Fitting a nanobody to the charged strands of an SRPBCC family protein

The site on this SRPBCC family protein, from a Deltaproteobacteria bacterium, is mostly beta strand, with acidic and basic side chains crowded around a few nonpolar ones. Covering a charged group strips away its water, so a binder has to offer something in return while also matching the shape of the surface.

Target sequence: MTFEKEFVVGRPREEVVADLDDDRTFAAFFPDTRVTRKSERVRETSTPFRALGQSRAIRFVFETLPDGNVRFEKICDGNVWRSLEGEVKLEERPQGRTRVVLRMDGRTRTFVPEMTIRGPMRAQIEQMTRALRSRLETR

Starting nanobody: QVQLQESGGGLVQPGGSLRLSCAASGFAIRTATMRWYRQAPGEEREFVAFILSLSDYTNYADSVKGRFTISRDNGKNTLYLQMNSLKPEDTAVYFCVAWLGRRGTSWGQGTQVTVSS

Backbone model:
Amino acid sequence: MTFEKEFVVGRPREEVVADLDDDRTFAAFFPDTRVTRKSERVRETSTPFRALGQSRAIRFVFETLPDGNVRFEKICDGNVWRSLEGEVKLEERPQGRTRVVLRMDGRTRTFVPEMTIRGPMRAQIEQMTRALRSRLETR
Amino acid sequence: QVQLQESGGGLVQPGGSLRLSCAASGFAIRTATMRWYRQAPGEEREFVAFILSLSDYTNYADSVKGRFTISRDNGKNTLYLQMNSLKPEDTAVYFCVAWLGRRGTSWGQGTQVTVSS
């Protein structure tokens, strides 16, 4: 299943790249997210999460590419996802504006009905989009 | 066209080692997140390992961590999986997988690994 959200900010691409390349931007995606810098281009995030009476962590790895775009992968250590990957893509627009596209693509494990996960995942990408917009808009 | 061809599978005794190769064509592996998946008979395909497109960052399924090593040679456009301390539960068809962002996901045809005494 694929989820995509986009918005436009009134800032040049190079300014948006700099703000996207910031630990605080990744920490803002979800409440209580910890960011660990693994290298110049790689960050791990860990977000506490409670499901079925158990305490768990949702973990992602993000790679910032030389062009400023970001690719990411979920560290699939649970029973829900076979894979979940995505990207934050920054596209230059006229008059010094930037289009921000957040895309996620996932496949659940066979015994996990996609219908039960689709709503929660849509809500998660909407939250990430709001966090990105808040971080990347001026002031 | 994107193509992935695995090789290096075979029959091995428990405790043995194998090295799988995945020759890629139609794209440069340094531009893709490369992955290994495996499928045992009657089971779903399961994640084994990935390596990020430009970084040396790797991640492994808990069941193989410390025994398997994913690597690549960008000059040969080839992905590797070094499998050590093999166990009967490692018996599966192993698939090379490339995620190319917007271009999507490509799968190899798989190579059989059998761990049996």
């Amino acid at each position: 299943m694929t989820f995509e959200k986009e918005f436009v900010v009134g800032r040049p691409r190079e300014e948006v790249v700099a703000d996207l390349d910031d630990d605080r931007t990744f920490a803002a995606f979800f409440p209580d997210t910890r960011v660990t810098r693994k290298s110049e281009r790689v960050r791990e995030t860990s977000t506490p999460f409670r499901a079925l009476g158990q305490s768990r962590a949702i973990r992602f790895v993000f790679e910032t590419l030389p062009d400023g775009n970001v690719r990411f992968e979920k560290i699939c250590d649970g029973n829900v996802w076979r894979s979940l990957e995505g990207e934050v893509k920054l596209e230059e627009r006229p008059q010094g504006r930037t289009r921000v596209v957040l895309r996620m693509d996932g496949r659940t494990r066979t015994f996990v009905p996609e219908m039960t996960i689709r709503g929660p995942m849509r809500a998660q990408i909407e939250q990430m989009t709001r966090a990105l917009r808040s971080r990347l808009e001026t002031r | 066209q994107v193509q992935l061809q695995e090789s290096g599978g075979g029959l091995v005794q428990p405790g043995g080692s194998l090295r799988l190769s995945c020759a890629a064509s139609g794209f440069a592996i340094r531009t893709a997140t490369m992955r290994w998946y495996r499928q045992a008979p009657g089971e779903e395909r399961e994640f084994v390992a990935f390596i990020l497109s430009l970084s040396d960052y790797t991640n492994y399924a808990d069941s193989v961590k410390g025994r398997f090593t994913i690597s690549r040679d960008n000059g040969k456009n080839t992905l590797y999986l070094q499998m050590n301390s093999l166990k009967p539960e490692d018996t599966a068809v192993y698939f090379c997988v490339a995620w190319l962002g917007r271009r999507g996901t490509s799968w190899g045809q798989g190579t059989q690994v059998t761990v049996s005494s």

Residues are numbered sequentially along each chain, not by an antibody scheme. All structures and binding effects here are computed rather than measured, and they may be mistaken. Every replacement is in the nanobody, and each mutant is compared with the parent sequence, meaning the best design so far.

1. Q: Is Y57K predicted to raise binding? A: No, it is predicted to lower it. In CDR2, Y57 lies against target K38, V42 and V61 and hydrogen-bonds to target E44. The lysine mutant has no reliable modelled pose. Lysine could in principle pair with the glutamate, but it probably cannot cover the valines as a ring does.

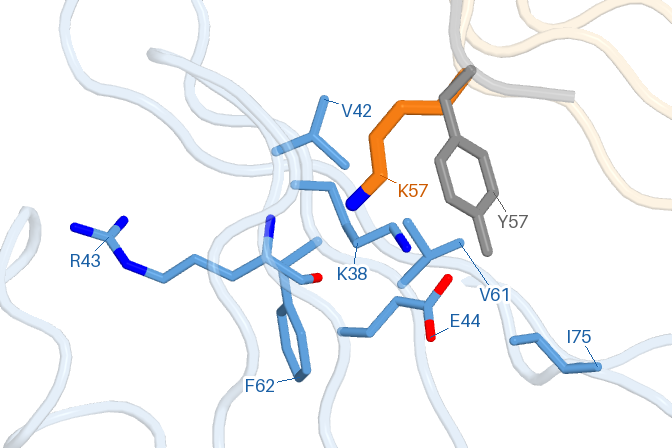
Y57K laid onto the earlier design's pose near target K38, V42, E44 and V61, with the old side chain gray, the new one orange and target residues blue. The close-ups each come from a single predicted structure, whose polar contacts are dashed; only those that persist from model to model count as bonds in the text.

2. Q: Do L54A and R103G together leave predicted affinity intact? A: Predicted affinity actually increases. In CDR2, A54 keeps the backbone hydrogen bond to target E63 and rests against that residue, giving up leucine's contact with target L65 and P66. CDR3 position 103 has no stable contact before or after. Nanobody S53 gains a hydrogen bond to target R71, and nanobody R102 a salt bridge to target E87. The credit cannot be divided, and both replacements enter the parent sequence.

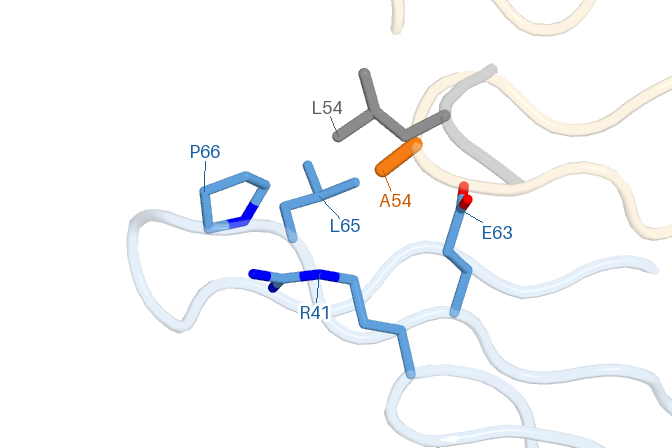
L54A beside target E63, L65 and P66.

3. Q: Would T31A hurt the nanobody's modelled grip? A: No, predicted binding holds about steady. This CDR1 residue hydrogen-bonds to target R71 through its backbone, which alanine does equally well. The salt bridge from nanobody R102 to target E87 disappears at no evident cost. The parent sequence keeps threonine.

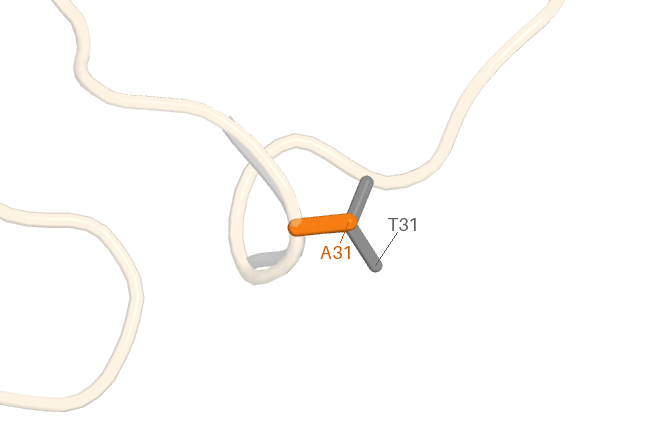
T31A, with no target residue near enough to draw.

4. Q: Tighter or looser predicted binding after Y57F? A: Much looser, with no dependable pose. Phenylalanine keeps the ring that meets target K38, V42 and V61 but lacks the hydroxyl that bonds to target E44. A ring alone seems insufficient, perhaps because a polar tip suits these charged neighbours.

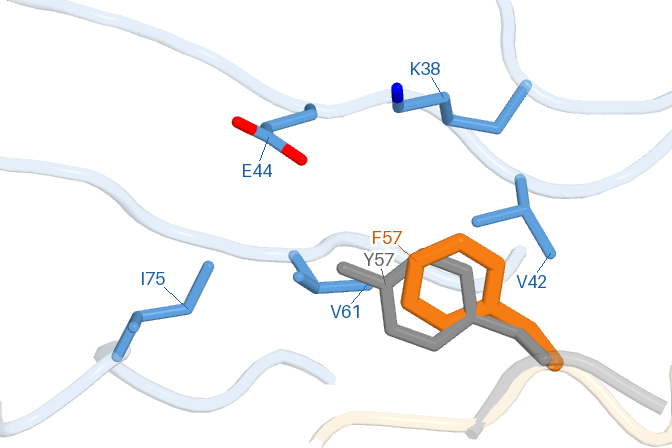
Y57F among target K38, V42, E44 and V61.

5. Q: Is Y57T predicted to raise binding? A: No, it lowers predicted binding sharply, and the nanobody cannot be placed with confidence. Threonine has a hydroxyl but is probably too short to span the target valines and reach target E44. Together, the mutants at this position suggest a need for both ring and polar tip.

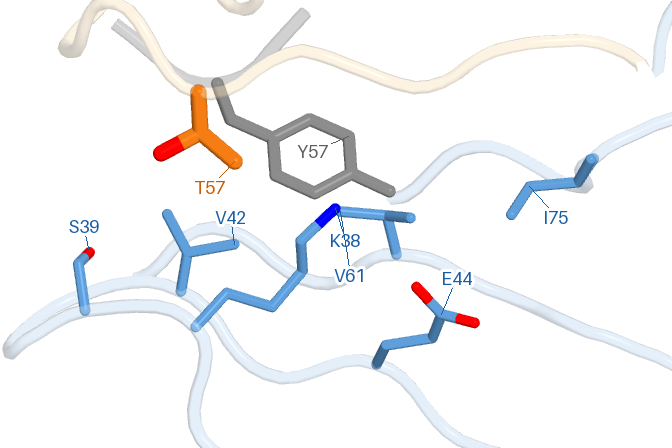
Y57T near target K38, V42, E44 and V61.

6. Q: Does L52W leave predicted affinity intact? A: No, predicted affinity drops steeply. L52 in CDR2 nestles against target V42 and E63, whereas the tryptophan mutant finds no trustworthy pose. The likely reason is that its double ring is too bulky for the space.

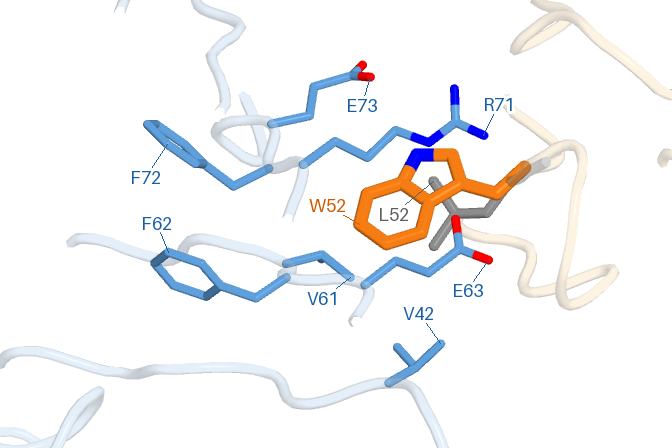
L52W near target V42, V61, E63 and E73.

7. Q: Would S53A weaken the modelled grip? A: No, binding is expected to stay about the same. This CDR2 serine hydrogen-bonds to target E63 and R71 through its side chain. Alanine loses those bonds but keeps the backbone bond to E63, so the hydroxyl appears dispensable. The parent sequence is unchanged.

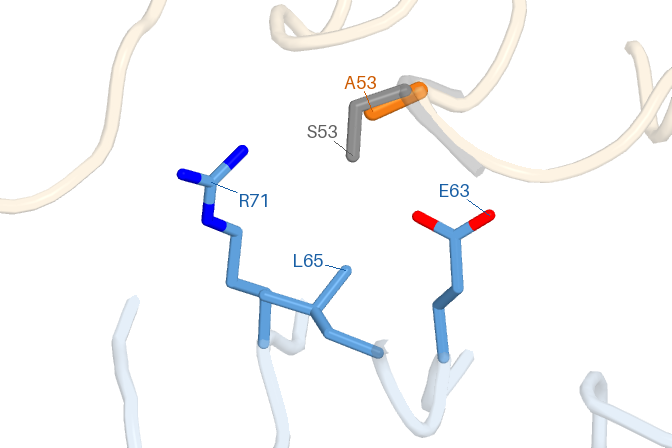
S53A beside target E63, L65 and R71.

8. Q: Tighter or looser predicted binding after L52F with S53G? A: Looser. F52 adds target V61 and E73 to leucine's contacts, but G53 loses the serine's hydrogen bonds and only grazes target E63. Nanobody F50 also leaves target V61, and nanobody Y57 leaves target E44. The larger ring may displace its neighbours, or glycine may slacken the loop; this mutant cannot tell us which.

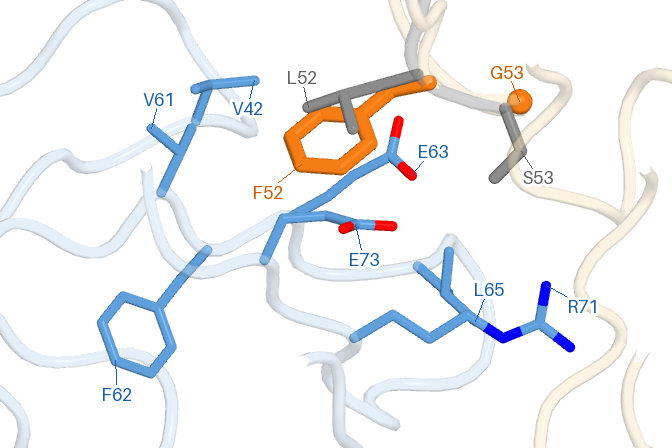
L52F and S53G near target V42, V61, E63, R71 and E73.

9. Q: Is N59E predicted to raise binding? A: It is. In CDR2, asparagine only brushes target I75, while the longer glutamate lies against it, despite nearing the like charge of target E44. Nanobody F50 also reaches I75. In the framework, Y37 gains a hydrogen bond to the backbone of target R82, and nanobody E44 meets target R109. These gains may outweigh nanobody Y57 losing its bond to target E44, a bond that is evidently not always needed. N59E joins the parent sequence.

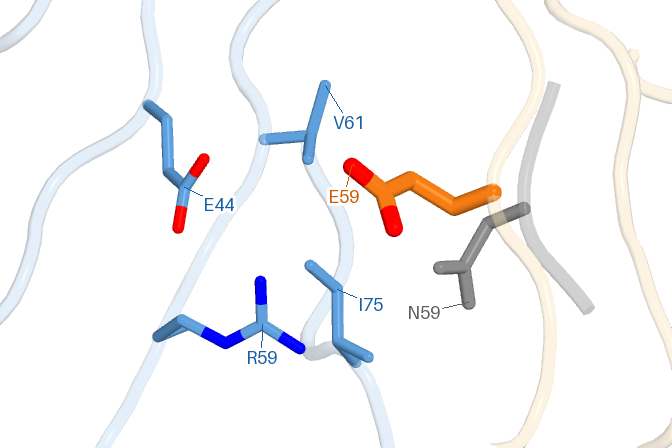
N59E near target E44, R59, V61 and I75.

10. Q: Does R102G leave predicted affinity intact? A: Predicted affinity in fact rises. In the current parent sequence, this CDR3 arginine forms salt bridges with target E4 and E87 but sits close to positively charged target K89 and R103. Glycine trades all of that for a backbone hydrogen bond to E87. Relief from repulsion plausibly outweighs the lost ion pairs. R102G is carried forward.

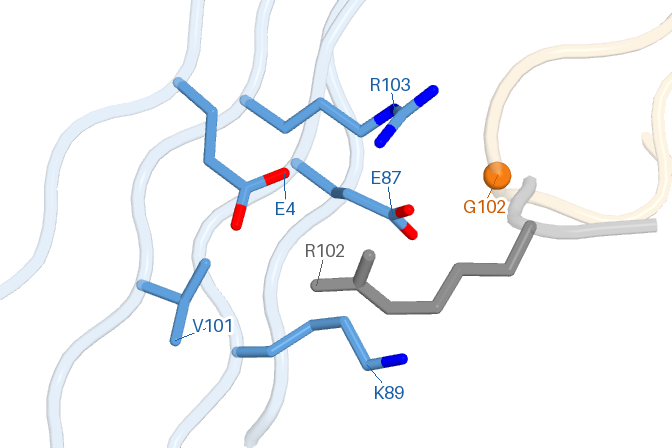
R102G near target E4, E87, K89 and R103.

11. Q: Would A32W with G103R hurt the modelled grip? A: Yes, predicted binding weakens greatly. In CDR1, W32 presses against target R71, which alanine hardly reaches. In CDR3, G103 skims target R103, D105 and R107, while arginine makes no lasting contact. Nanobody W99 gains a hydrogen bond to target E85, but both it and nanobody L100 lose hold of R71, and nanobody E44 loses a salt bridge to target R82. Crowding at R71 or repulsion between arginines could be responsible.

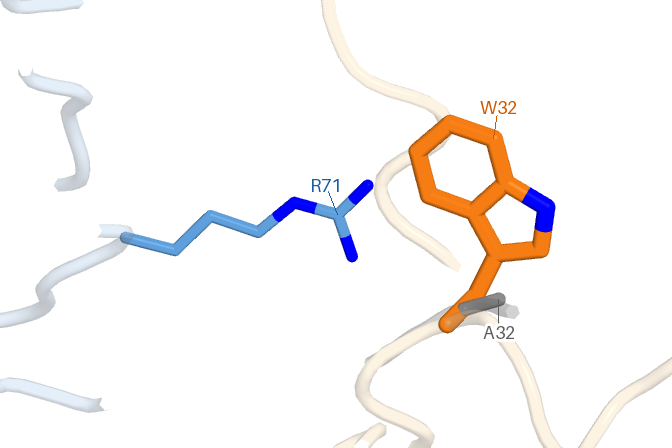
A32W beside target R71.

12. Q: Tighter or looser predicted binding after E59N? A: Neither, really. Asparagine draws back from target I75, and nanobody Y57 regains its bond to target E44, while the framework contacts gained in mutant 9 lapse. Reversing an earlier gain costs little here, which leaves glutamate's advantage uncertain. The parent sequence retains E59.

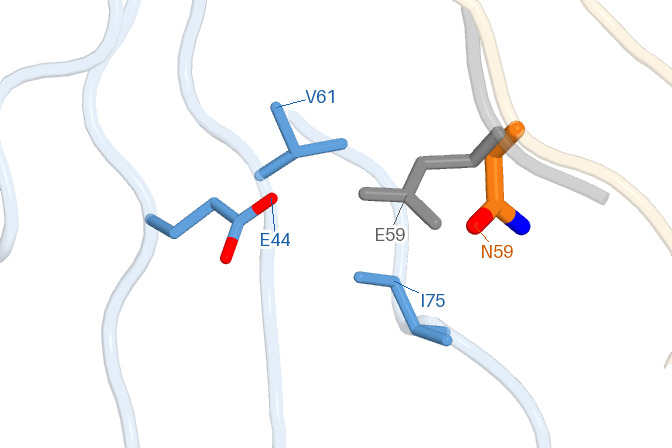
E59N near target E44, V61 and I75.

13. Q: Is R35N predicted to raise binding? A: No, it lowers predicted binding severely. R35 in CDR1 forms salt bridges with target E73 and E85, and with asparagine no convincing pose emerges. A short, neutral side chain presumably can neither bridge these carboxylates nor offset their charge.

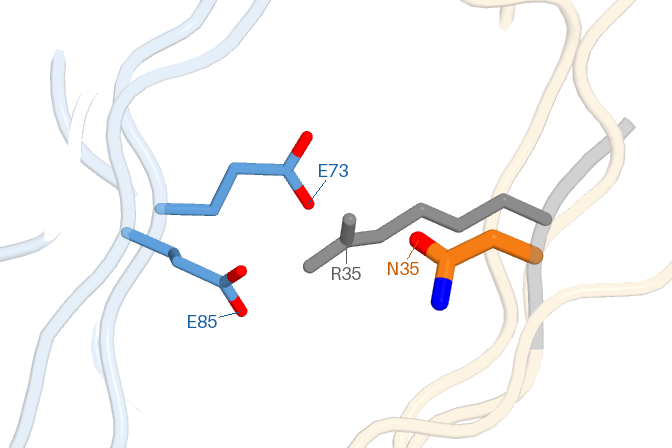
R35N near target E73 and E85.

14. Q: Do F50G and W99M together leave predicted affinity intact? A: No, predicted affinity falls a long way, and the pose becomes uncertain. F50 in CDR2 covers target V61 and E73, while W99 in CDR3 lies across target R71, E85 and G86. Removing both rings probably sacrifices much of the close fit, though neither loss is tested alone.

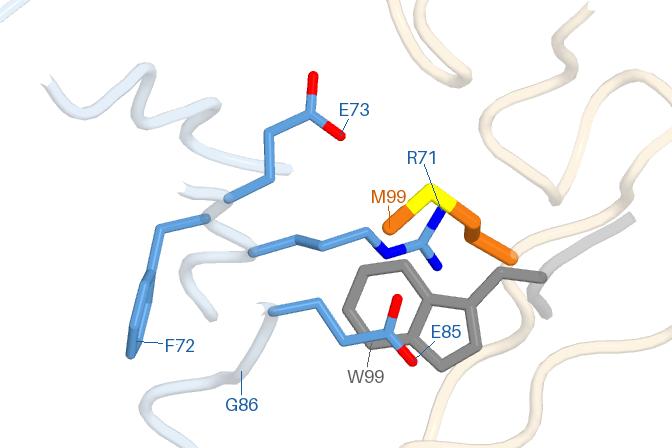
W99M near target R71, E73, E85 and G86.

15. Q: Would A54N with T105Y weaken the modelled grip? A: Yes, predicted binding is far weaker, with no settled pose. A54 touches target E63 and bonds to it through the backbone, while T105 in CDR3 makes only glancing contact with target E85. Both replacements add bulk, but the starting design accommodates leucine at 54, and the contacts do not explain the loss.

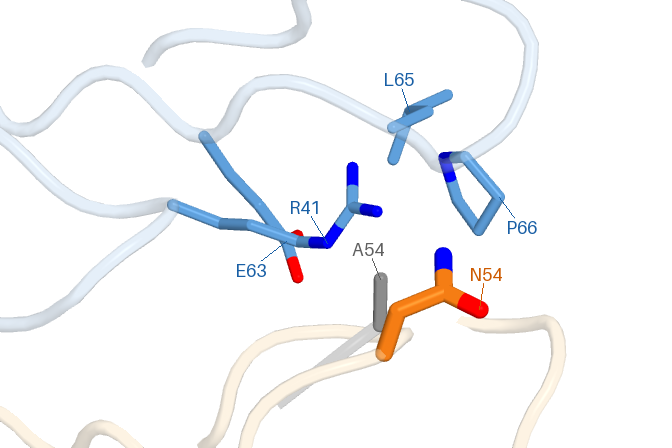
A54N near target E63, L65 and P66.

16. Q: Tighter or looser predicted binding after L100I? A: Essentially neither. This CDR3 position hydrogen-bonds to target R71 through its backbone with either residue, so the branching of the side chain seems to matter little. Leucine stays.

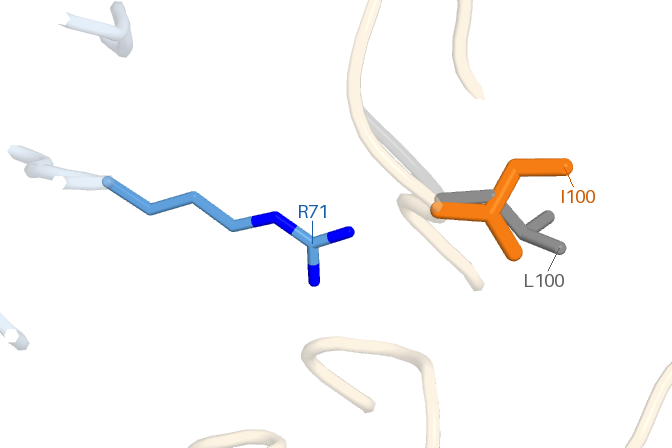
L100I beside target R71.

17. Q: Is D56G predicted to raise binding? A: It is. D56 in CDR2 has no persistent target contact, and glycine only just reaches target E63. Nanobody A54 stops resting against E63. These contacts do not account for the gain, though glycine may ease the loop's turn or remove an unfavourable charge near an acidic patch. D56G enters the parent sequence.

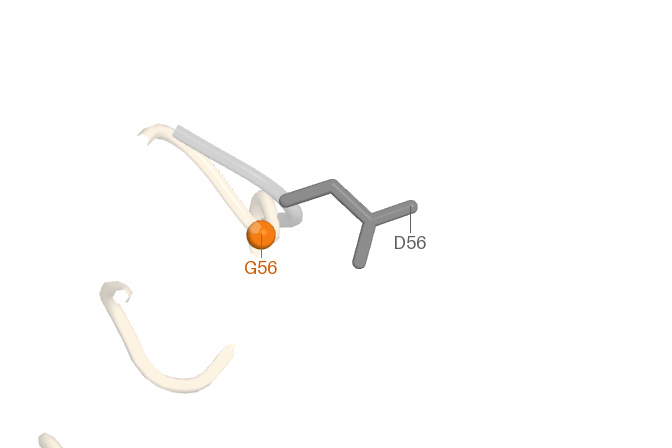
D56G, with no target residue close enough to show.

18. Q: Does S53A leave predicted affinity intact in this newer parent sequence? A: Yes, predicted affinity is about the same. This time the backbone bond to target E63 goes along with the side-chain bonds to target E63 and R71, leaving only faint contact. Neighbouring loop residues may be enough to hold E63. Serine is kept.

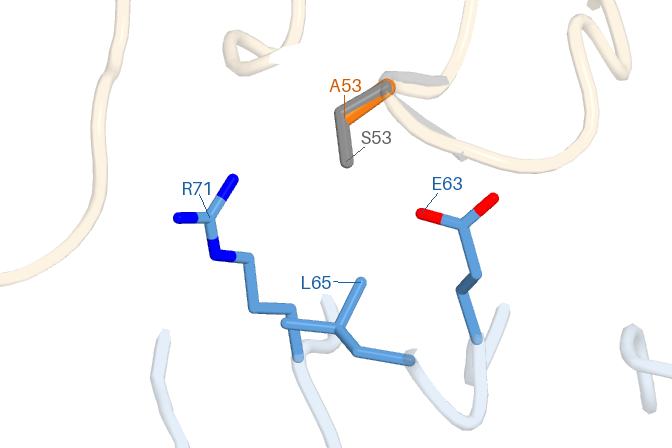
S53A near target E63, L65 and R71.

The best design overall is mutant 17, which carries L54A, D56G, N59E, R102G and R103G and is predicted to bind far better than the starting nanobody. In its confidently modelled interface, nanobody E59 also forms a salt bridge with target R59.

Final nanobody: QVQLQESGGGLVQPGGSLRLSCAASGFAIRTATMRWYRQAPGEEREFVAFILSASGYTEYADSVKGRFTISRDNGKNTLYLQMNSLKPEDTAVYFCVAWLGGGGTSWGQGTQVTVSS

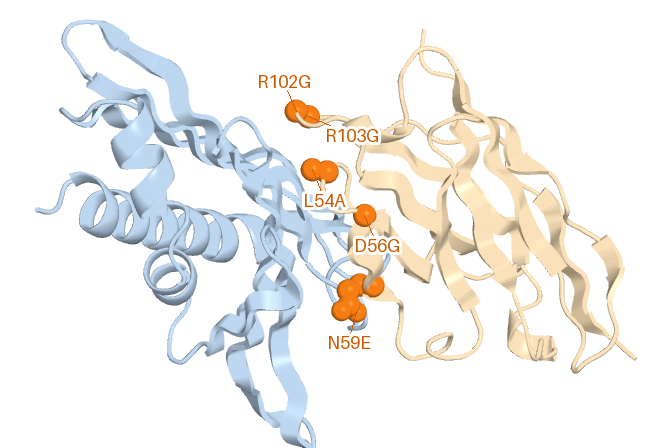
The whole final complex, with the target pale blue, the nanobody pale orange and side chains that differ from the start as orange spheres.

What does this target want from a binder? The predictions favor a long, positive side chain at nanobody position 35, between target E73 and E85. They favor tyrosine at 57 over target K38, V42 and V61, and a moderately sized leucine at 52 against target V42 and E63. The aromatic pair F50 and W99 appears worth keeping, although the evidence covers only the two together.

Around this core, the models use backbone hydrogen bonds from nanobody positions 53 to 55 to target E63, from 31 and 100 to target R71, and from 102 to target E87. Positions 31, 53 and 100 tolerate the modest changes tried. Framework Y37 and E44 extend the interface to target R82, R109 and T110.

The predictions also favor glycine at nanobody positions 56 and 102, the pairing of A54 with G103 and, less certainly, glutamate at 59. They argue against large rings at 52, stripping the charge from 35, replacing Y57, and putting arginine at 102, where its salt bridges come with like charges close by.